Designing an antibody against ribosomal protein bS16

How can an antibody grip a largely helical surface that mixes nonpolar side chains, charged groups and exposed backbone? Burying nonpolar atoms is generally favorable, but polar groups need new partners when they lose their water. This site on small ribosomal subunit protein bS16 from Sandaracinaceae poses that problem.

Target sequence: MVKIRLARAGSKKRPFYHIVVTDKQNARDGRFIEQIGLYDPSKPDADARVDQDRMAYWVGVGAQVSPRVLKVSRAAAGAQAQA

Starting antibody variable domains: VH: DVQLQESGPSLVKPSQTLSLTCSVTGDLDIFVLWSWIRKFPGNRLEYMGYVTGSGKTNYNPSLKSRISITRDTSKNQYYLDLNSVTTEDTATYYCANFPYAYWGQGTLVTVSA VL: DIVLTQSPATLSVTPGNSVSLSCRASQSVSKFLHWYQQKSHESPRLLIKAASQLESGIPSRFSGSGSGTDFTLSINSVETEDFGMYFCQQVKETPSTFGGGTKLEIK

The predicted pose of the binder on its target:
């Protein structure tokens, strides 16, 4: 099962997340198929960087999107539309 | 709900350019690939290509020298241009959003002298 | 291009019986395969994505299984509204390709 989820990155003092596409069979080793974004939880969700083209592709092939990624990606996309 | 509708000529002469418009209404999800698909007589479906929200394209290699897919975000429309058509291009043309959960009703285009 | 071969070409069934439709790929597509229904004079309708994920609003009598090269669409207790064409589509590699279809008709 292909998933789009957050993967913890950064340091102890400044944690942030990569938005990654993973295959569940390979996810336990920290392996992922593709990184499609960055999310800083200290900033508004709308400030997240999300490659919306790649998001659309993976959603289209049936990837399961974690609830947090979905919320963040929609907020980021909404901010881009209004800018 | 999202609705898609194809428009354009139903008859095109050989060697001309086939030009179609897909008009989109409703609240479109941001996670879509703006696609064209055609169905030949005999029920054979063919993926033609898509354009992304940022304007990047992906085309079926069999059409790559003849196809152009473009978007006008201000009109909520996207377009198909297929150059140098022959009778083999006679088909029903669909616009669809990937993963093809939303399809237009289809428009038959006949290529004939 | 990845070739998808659907069988049988036509399947006659009495309503209430269950059926299985086959789609075989010329090379592995992993689980990146979708199933569609198309009735006469209608647009295709997405049934199953990623081999086994039932699309929202599709009756639970539809199910999908398989991975790699062999895929099955199952309809448990066929209803009269289920008659029509069924297509599989691979989305693993460009160009995306479709199978030739199976016509499900009343026996």
């Amino acid at each position: 099962m292909v998933k789009i989820r957050l993967a913890r990155a950064g340091s102890k003092k400044r944690p942030f997340y990569h938005i990654v596409v993973t295959d569940k069979q390979n996810a336990r080793d920290g392996r992922f198929i593709e990184q499609i974004g960055l999310y800083d939880p200290s900033k508004p969700d709308a400030d997240a960087r999300v490659d919306q083209d790649r998001m659309a592709y993976w959603v289209g092939v049936g990837a399961q999107v974690s609830p947090r990624v979905l919320k963040v990606s929609r907020a980021a996309a909404g901010a881009q539309a209004q800018a | 709900d999202v609705q898609l509708q194809e428009s354009g000529p139903s008859l095109v002469k050989p060697s001309q350019t086939l030009s179609l418009t897909c008009s989109v209404t409703g609240d479109l999800d941001i996670f879509v690939l703006w696609s064209w698909i055609r169905k030949f007589p005999g029920n054979r479906l063919e993926y033609m290509g898509y354009v992304t929200g940022s304007g990047k394209t992906n085309y079926n290699p069999s059409l790559k020298s003849r196809i152009s897919i473009t978007r006008d975000t201000s009109k909520n429309q996207y377009y198909l241009d297929l150059n140098s058509v022959t009778t083999e291009d006679t088909a029903t043309y669909y616009c669809a959003n990937f993963p093809y959960a939303y399809w237009g009703q289809g428009t038959l285009v006949t290529v004939s002298a | 291009d990845i070739v998808l071969t659907q069988s049988p070409a036509t399947l006659s069934v009495t309503p209430g019986n269950s059926v299985s439709l086959s789609c075989r790929a010329s090379q592995s597509v992993s689980k990146f395969l979708h199933w569609y229904q198309q009735k006469s004079h209608e647009s295709p309708r997405l049934l199953i994505k990623a081999a086994s994920q039932l699309e929202s609003g599709i009756p639970s009598r539809f199910s999908g299984s398989g991975s790699g090269t062999d895929f099955t669409l199952s309809i448990n207790s066929v209803e009269t509204e289920d008659f029509g064409m069924y297509f599989c589509q691979q989305v693993k590699e460009t160009p995306s390709t479709f199978g030739g279809g199976t016509k499900l008709e009343i026996k």

Numbering is sequential along each chain. All structures and outcomes here are computed, and none has been tested experimentally. Each candidate is compared with the parent sequence, the best design so far.

1. Heavy-chain S54 hydrogen-bonds to target D53 through its backbone and side chain. Does S to G at position 54 enhance binding? Prediction: No, it reduces binding. Glycine only grazes target D53, so losing those hydrogen bonds is the likely cost.

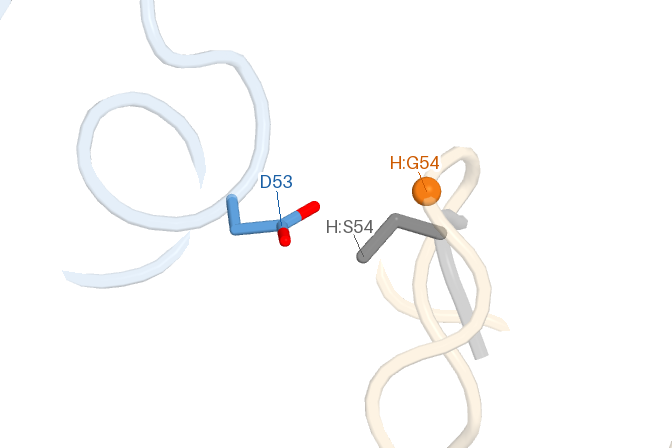
Heavy-chain S to G at position 54 beside target D53, with the old side chain gray, the new orange and the target blue. Dashes in these pictures mark polar contacts in a single prediction; the text goes by what most predictions agree on, which may be fewer bonds.

2. Heavy-chain P99 rests against target G60. Does P to G at position 99 improve binding? Prediction: Yes. Glycine makes little contact with G60, but light-chain K49 now meets target G62. Removing the ring may let the antibody settle around the helix end. This candidate becomes the parent sequence.

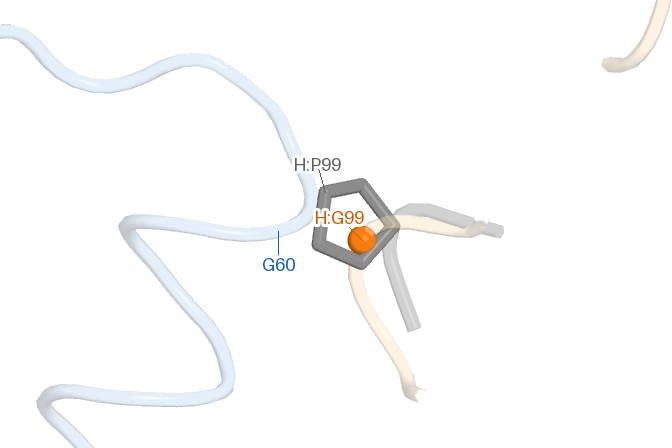
Heavy-chain P to G at position 99, with target G60.

3. Heavy-chain F98 lies against target Y57, G60 and V61. How does F to L at position 98 compare with the parent sequence? Prediction: It binds more weakly. Leucine only brushes G60, and light-chain K49 loses target G62, although heavy-chain D29 gains a salt bridge to target R74. Leucine probably cannot cover the patch as the broad ring does.

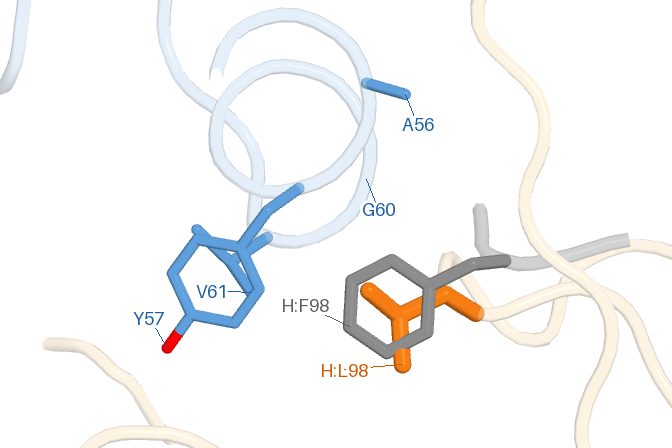
Heavy-chain F to L at position 98, with target Y57, G60 and V61.

4. Light-chain A50 skims target V61 and G62. Does A to K at position 50 enhance binding? Prediction: No, it reduces binding. Lysine hydrogen-bonds to the G62 backbone, but light-chain H34 loses its hold on target G60 and V61, and light-chain K49 loses G62. The longer side chain seems to displace useful neighbors.

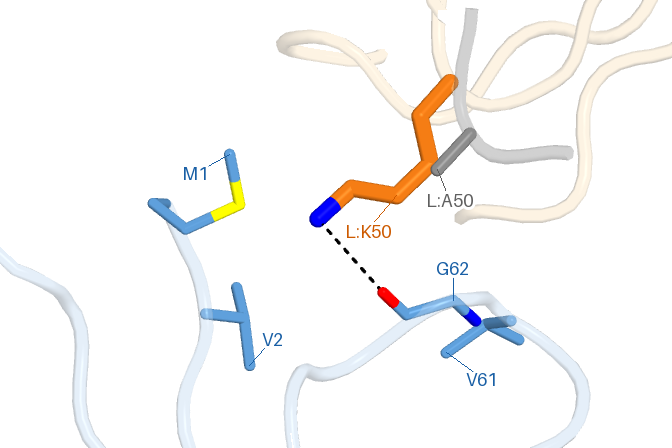
Light-chain A to K at position 50, with target V61 and G62.

5. Heavy-chain I30 grazes target R74, and light-chain K92 grazes target Y57. Do heavy-chain I to L at position 30 and light-chain K to T at position 92 improve binding? Prediction: No, together they are roughly neutral. The leucine reaches target A77, while the threonine scarcely meets Y57. Both contacts may be peripheral, and neither substitution is kept.

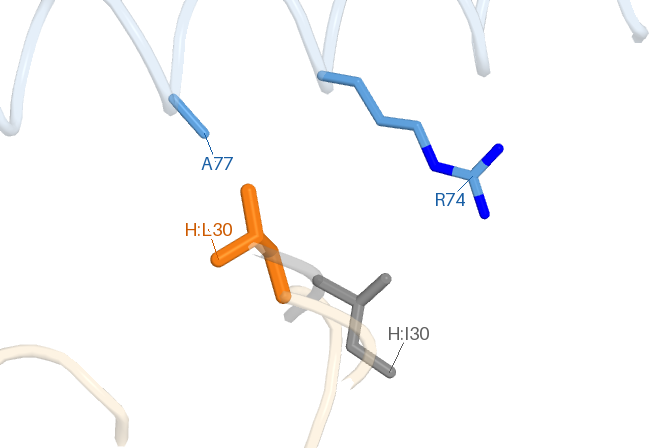
Heavy-chain I to L at position 30, with target R74 and A77.

6. Light-chain F32 nestles against target V2, W58 and V61. How does F to K at position 32 compare with the parent sequence? Prediction: It binds more weakly. Lysine only skims target Y57 and W58. A flexible, charged side chain is probably a poor cover for this nonpolar cluster.

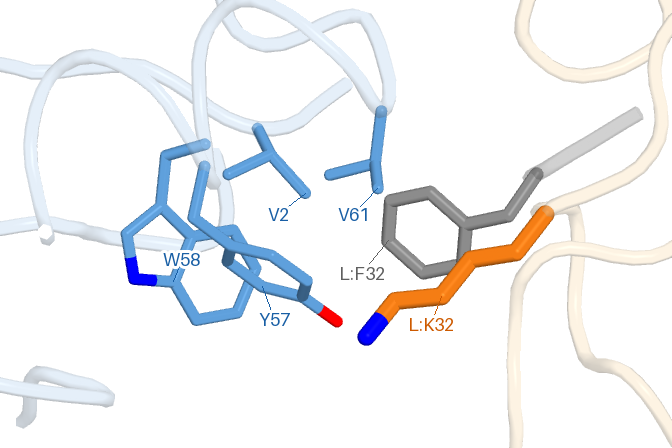
Light-chain F to K at position 32, with target V2, Y57, W58 and V61.

7. Heavy-chain I30 has only its glancing contact with target R74. Does I to Y at position 30 enhance binding? Prediction: No, binding is essentially unaltered. Tyrosine meets target A77, and heavy-chain D29 pairs with target R74. These gains apparently add little, and the parent sequence keeps isoleucine.

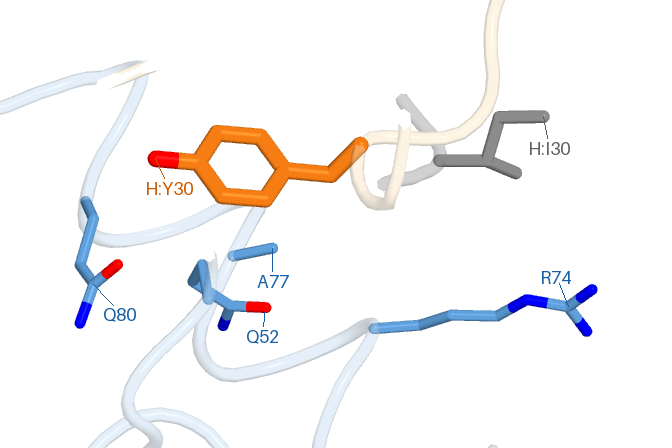
Heavy-chain I to Y at position 30, with target R74 and A77.

8. Light-chain F32 covers target V2, W58 and V61. Does F to N at position 32 improve binding? Prediction: No, it makes binding worse. Asparagine finds no lasting contact, although heavy-chain D29 pairs with target R74 and heavy-chain I30 meets target S73. As with lysine, the likely cost is lost nonpolar packing.

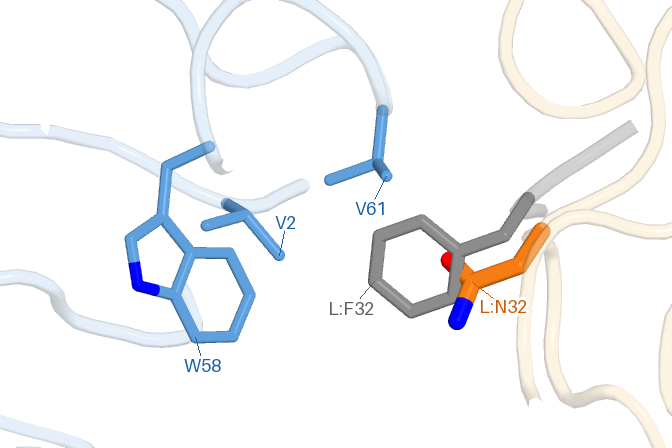
Light-chain F to N at position 32, with target V2, W58 and V61.

9. Heavy-chain G99 lightly touches target G60. How does G to S at position 99 compare with the parent sequence? Prediction: It binds more weakly. Serine touches G60 just as lightly, so the contacts do not explain the result. Glycine may permit a loop shape less accessible to serine or proline.

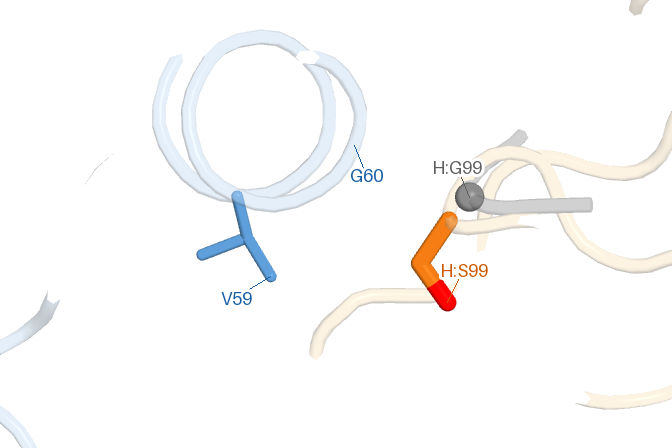
Heavy-chain G to S at position 99, with target V59 and G60.

10. Heavy-chain G99 brushes target G60, while light-chain framework residue K49 leans on target G62. Do heavy-chain G to A at position 99 and light-chain K to L at position 49 enhance binding? Prediction: No, they reduce binding. Both contacts persist and offer no explanation. A preference for glycine would fit, but either substitution could be responsible.

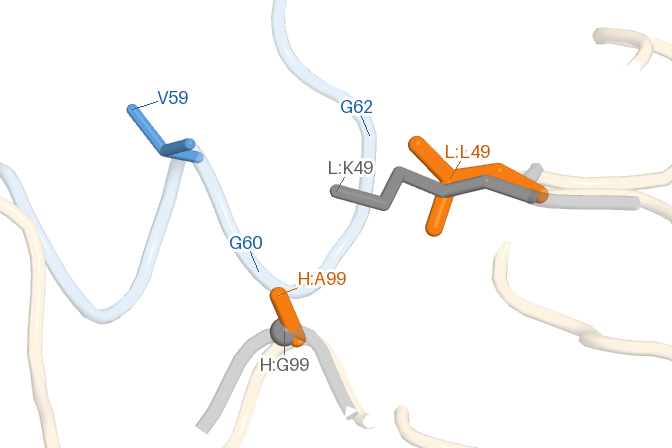
Light-chain K to L at position 49 and heavy-chain G to A at position 99, with target V59, G60 and G62.

11. Heavy-chain L33 sits against target A56 and Y57, and light-chain K49 against target G62. Do heavy-chain L to V at position 33 and light-chain K to R at position 49 improve binding? Prediction: No, they make binding far worse. Valine retains only A56, and heavy-chain F31 loses target V59. Arginine keeps G62 and hydrogen-bonds to the target G60 backbone. Lost packing may outweigh that bond, though the substitutions cannot be judged separately.

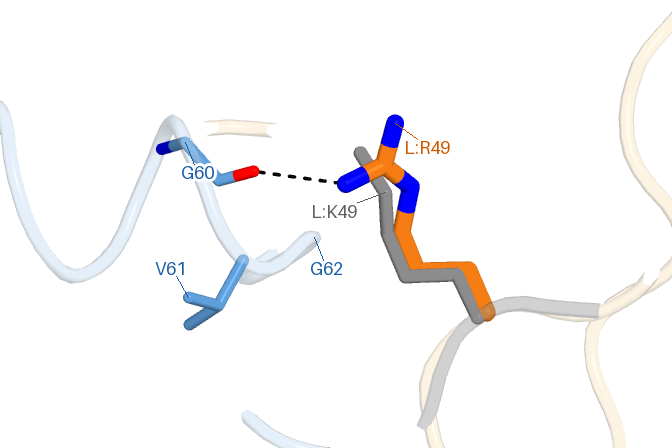
Light-chain K to R at position 49, with target G60, V61 and G62 and the old binder overlaid on the new pose.

12. Light-chain K49 contacts target G62. How does K to N at position 49 compare with the parent sequence? Prediction: It binds about equally well. Asparagine scarcely reaches G62, and heavy-chain F31 loses target V59, suggesting that neither contact is essential. Lysine stays.

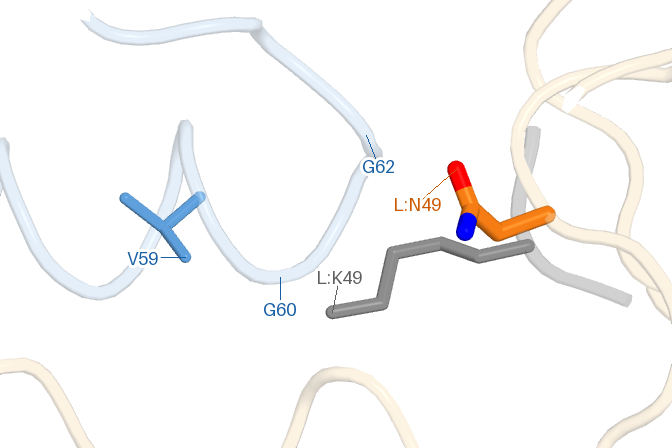
Light-chain K to N at position 49, with target V59, G60 and G62.

13. Heavy-chain F31 lies among target M55, A56, V59, L70 and S73, and light-chain V91 meets target V61. Do heavy-chain F to V at position 31 and light-chain V to L at position 91 enhance binding? Prediction: Yes, they enhance binding. The new valine rests on target Q52, and the leucine keeps V61. Heavy-chain D29 pairs with target R74, while light-chain K49 loses target G62. Relieved crowding or a snugger fit at V61 could contribute, but neither substitution is tested alone. Both enter the parent sequence.

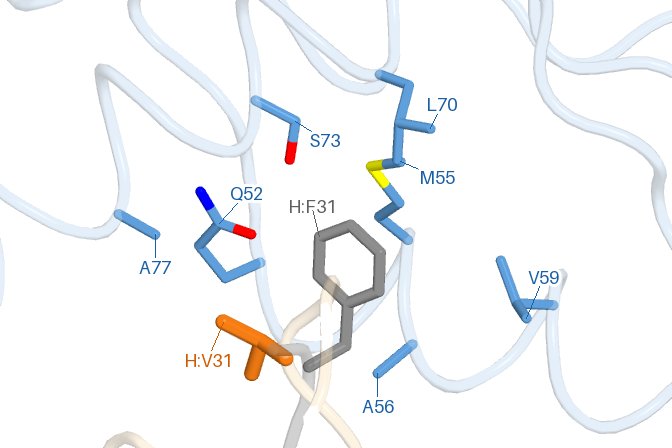
Heavy-chain F to V at position 31, with target Q52, M55, A56, V59, L70 and S73.

14. Heavy-chain G53 grazes target D53, and light-chain K92 grazes target Y57. Do heavy-chain G to P at position 53 and light-chain K to D at position 92 improve binding? Prediction: Yes. Proline fits against target Q52 and D53, while the new aspartate only brushes Y57. Added packing, a stiffer loop or the charge reversal might help, so the credit belongs to the pair. Both are carried forward.

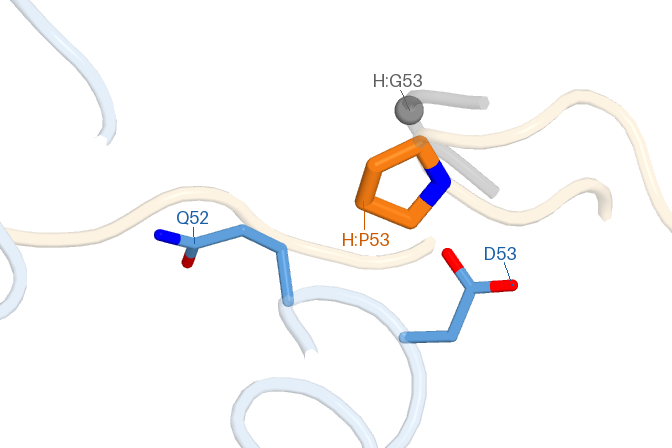
Heavy-chain G to P at position 53, with target Q52 and D53.

15. Heavy-chain L33 contacts target A56 and Y57, and heavy-chain P53 contacts target Q52 and D53. How does a candidate with L to I at position 33 and P to G at position 53 compare with the parent sequence? Prediction: It binds far more weakly. The antibody shifts: isoleucine keeps only A56, glycine skims target A77, and light-chain F32 loses target V2 and W58. Altered branching, a looser loop or both may unseat the interface.

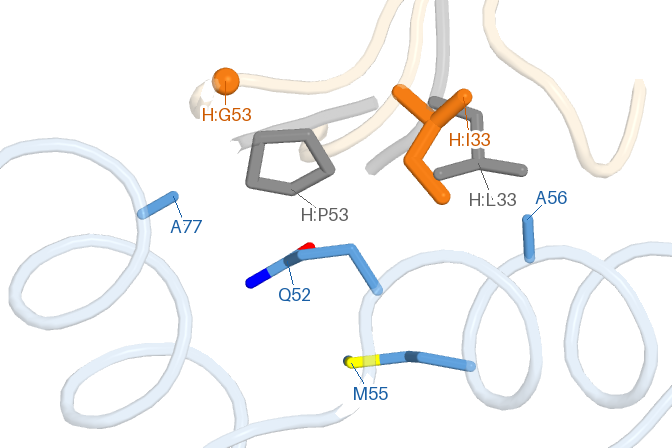
Heavy-chain L to I at position 33 and P to G at position 53, with target Q52, M55, A56 and A77 and the old binder overlaid on the new pose.

Candidate 14 is the best overall, with a confidently modelled interface and far better predicted binding than the start. It carries heavy-chain F to V at position 31, G to P at position 53 and P to G at position 99, plus light-chain V to L at position 91 and K to D at position 92.

Final sequence: VH: DVQLQESGPSLVKPSQTLSLTCSVTGDLDIVVLWSWIRKFPGNRLEYMGYVTPSGKTNYNPSLKSRISITRDTSKNQYYLDLNSVTTEDTATYYCANFGYAYWGQGTLVTVSA VL: DIVLTQSPATLSVTPGNSVSLSCRASQSVSKFLHWYQQKSHESPRLLIKAASQLESGIPSRFSGSGSGTDFTLSINSVETEDFGMYFCQQLDETPSTFGGGTKLEIK

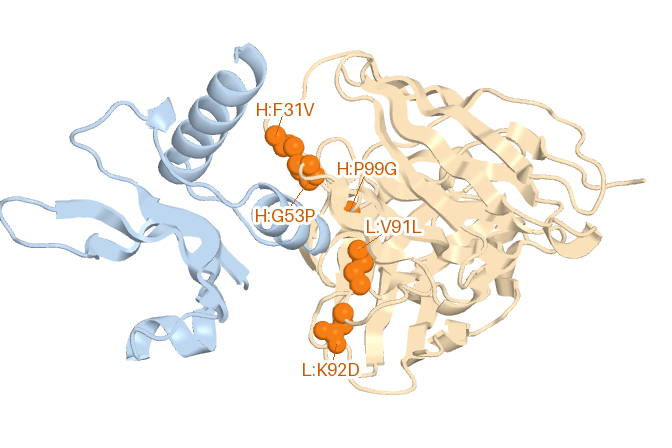
The final complex, with the target pale blue, the binder pale orange and side chains that differ from the start as orange spheres.

The predictions favor aromatic rings at heavy-chain 98 and light-chain 32, covering target V2, Y57, W58 and V61 between them. They also favor heavy-chain serine 54 hydrogen-bonding to target D53, and glycine at heavy-chain 99 beside target G60. Heavy-chain V31 with light-chain L91, and heavy-chain P53 with light-chain D92, are supported as pairs. Leucine at heavy-chain 33 looks worth keeping against target A56 and Y57, although its replacements always come with another substitution. Heavy-chain 30 appears more tolerant.

The predictions disfavor polar replacements for light-chain F32, leucine in place of heavy-chain F98, and a long side chain such as lysine at light-chain 50, where a new hydrogen bond comes at the expense of the one between light-chain H34 and the target backbone.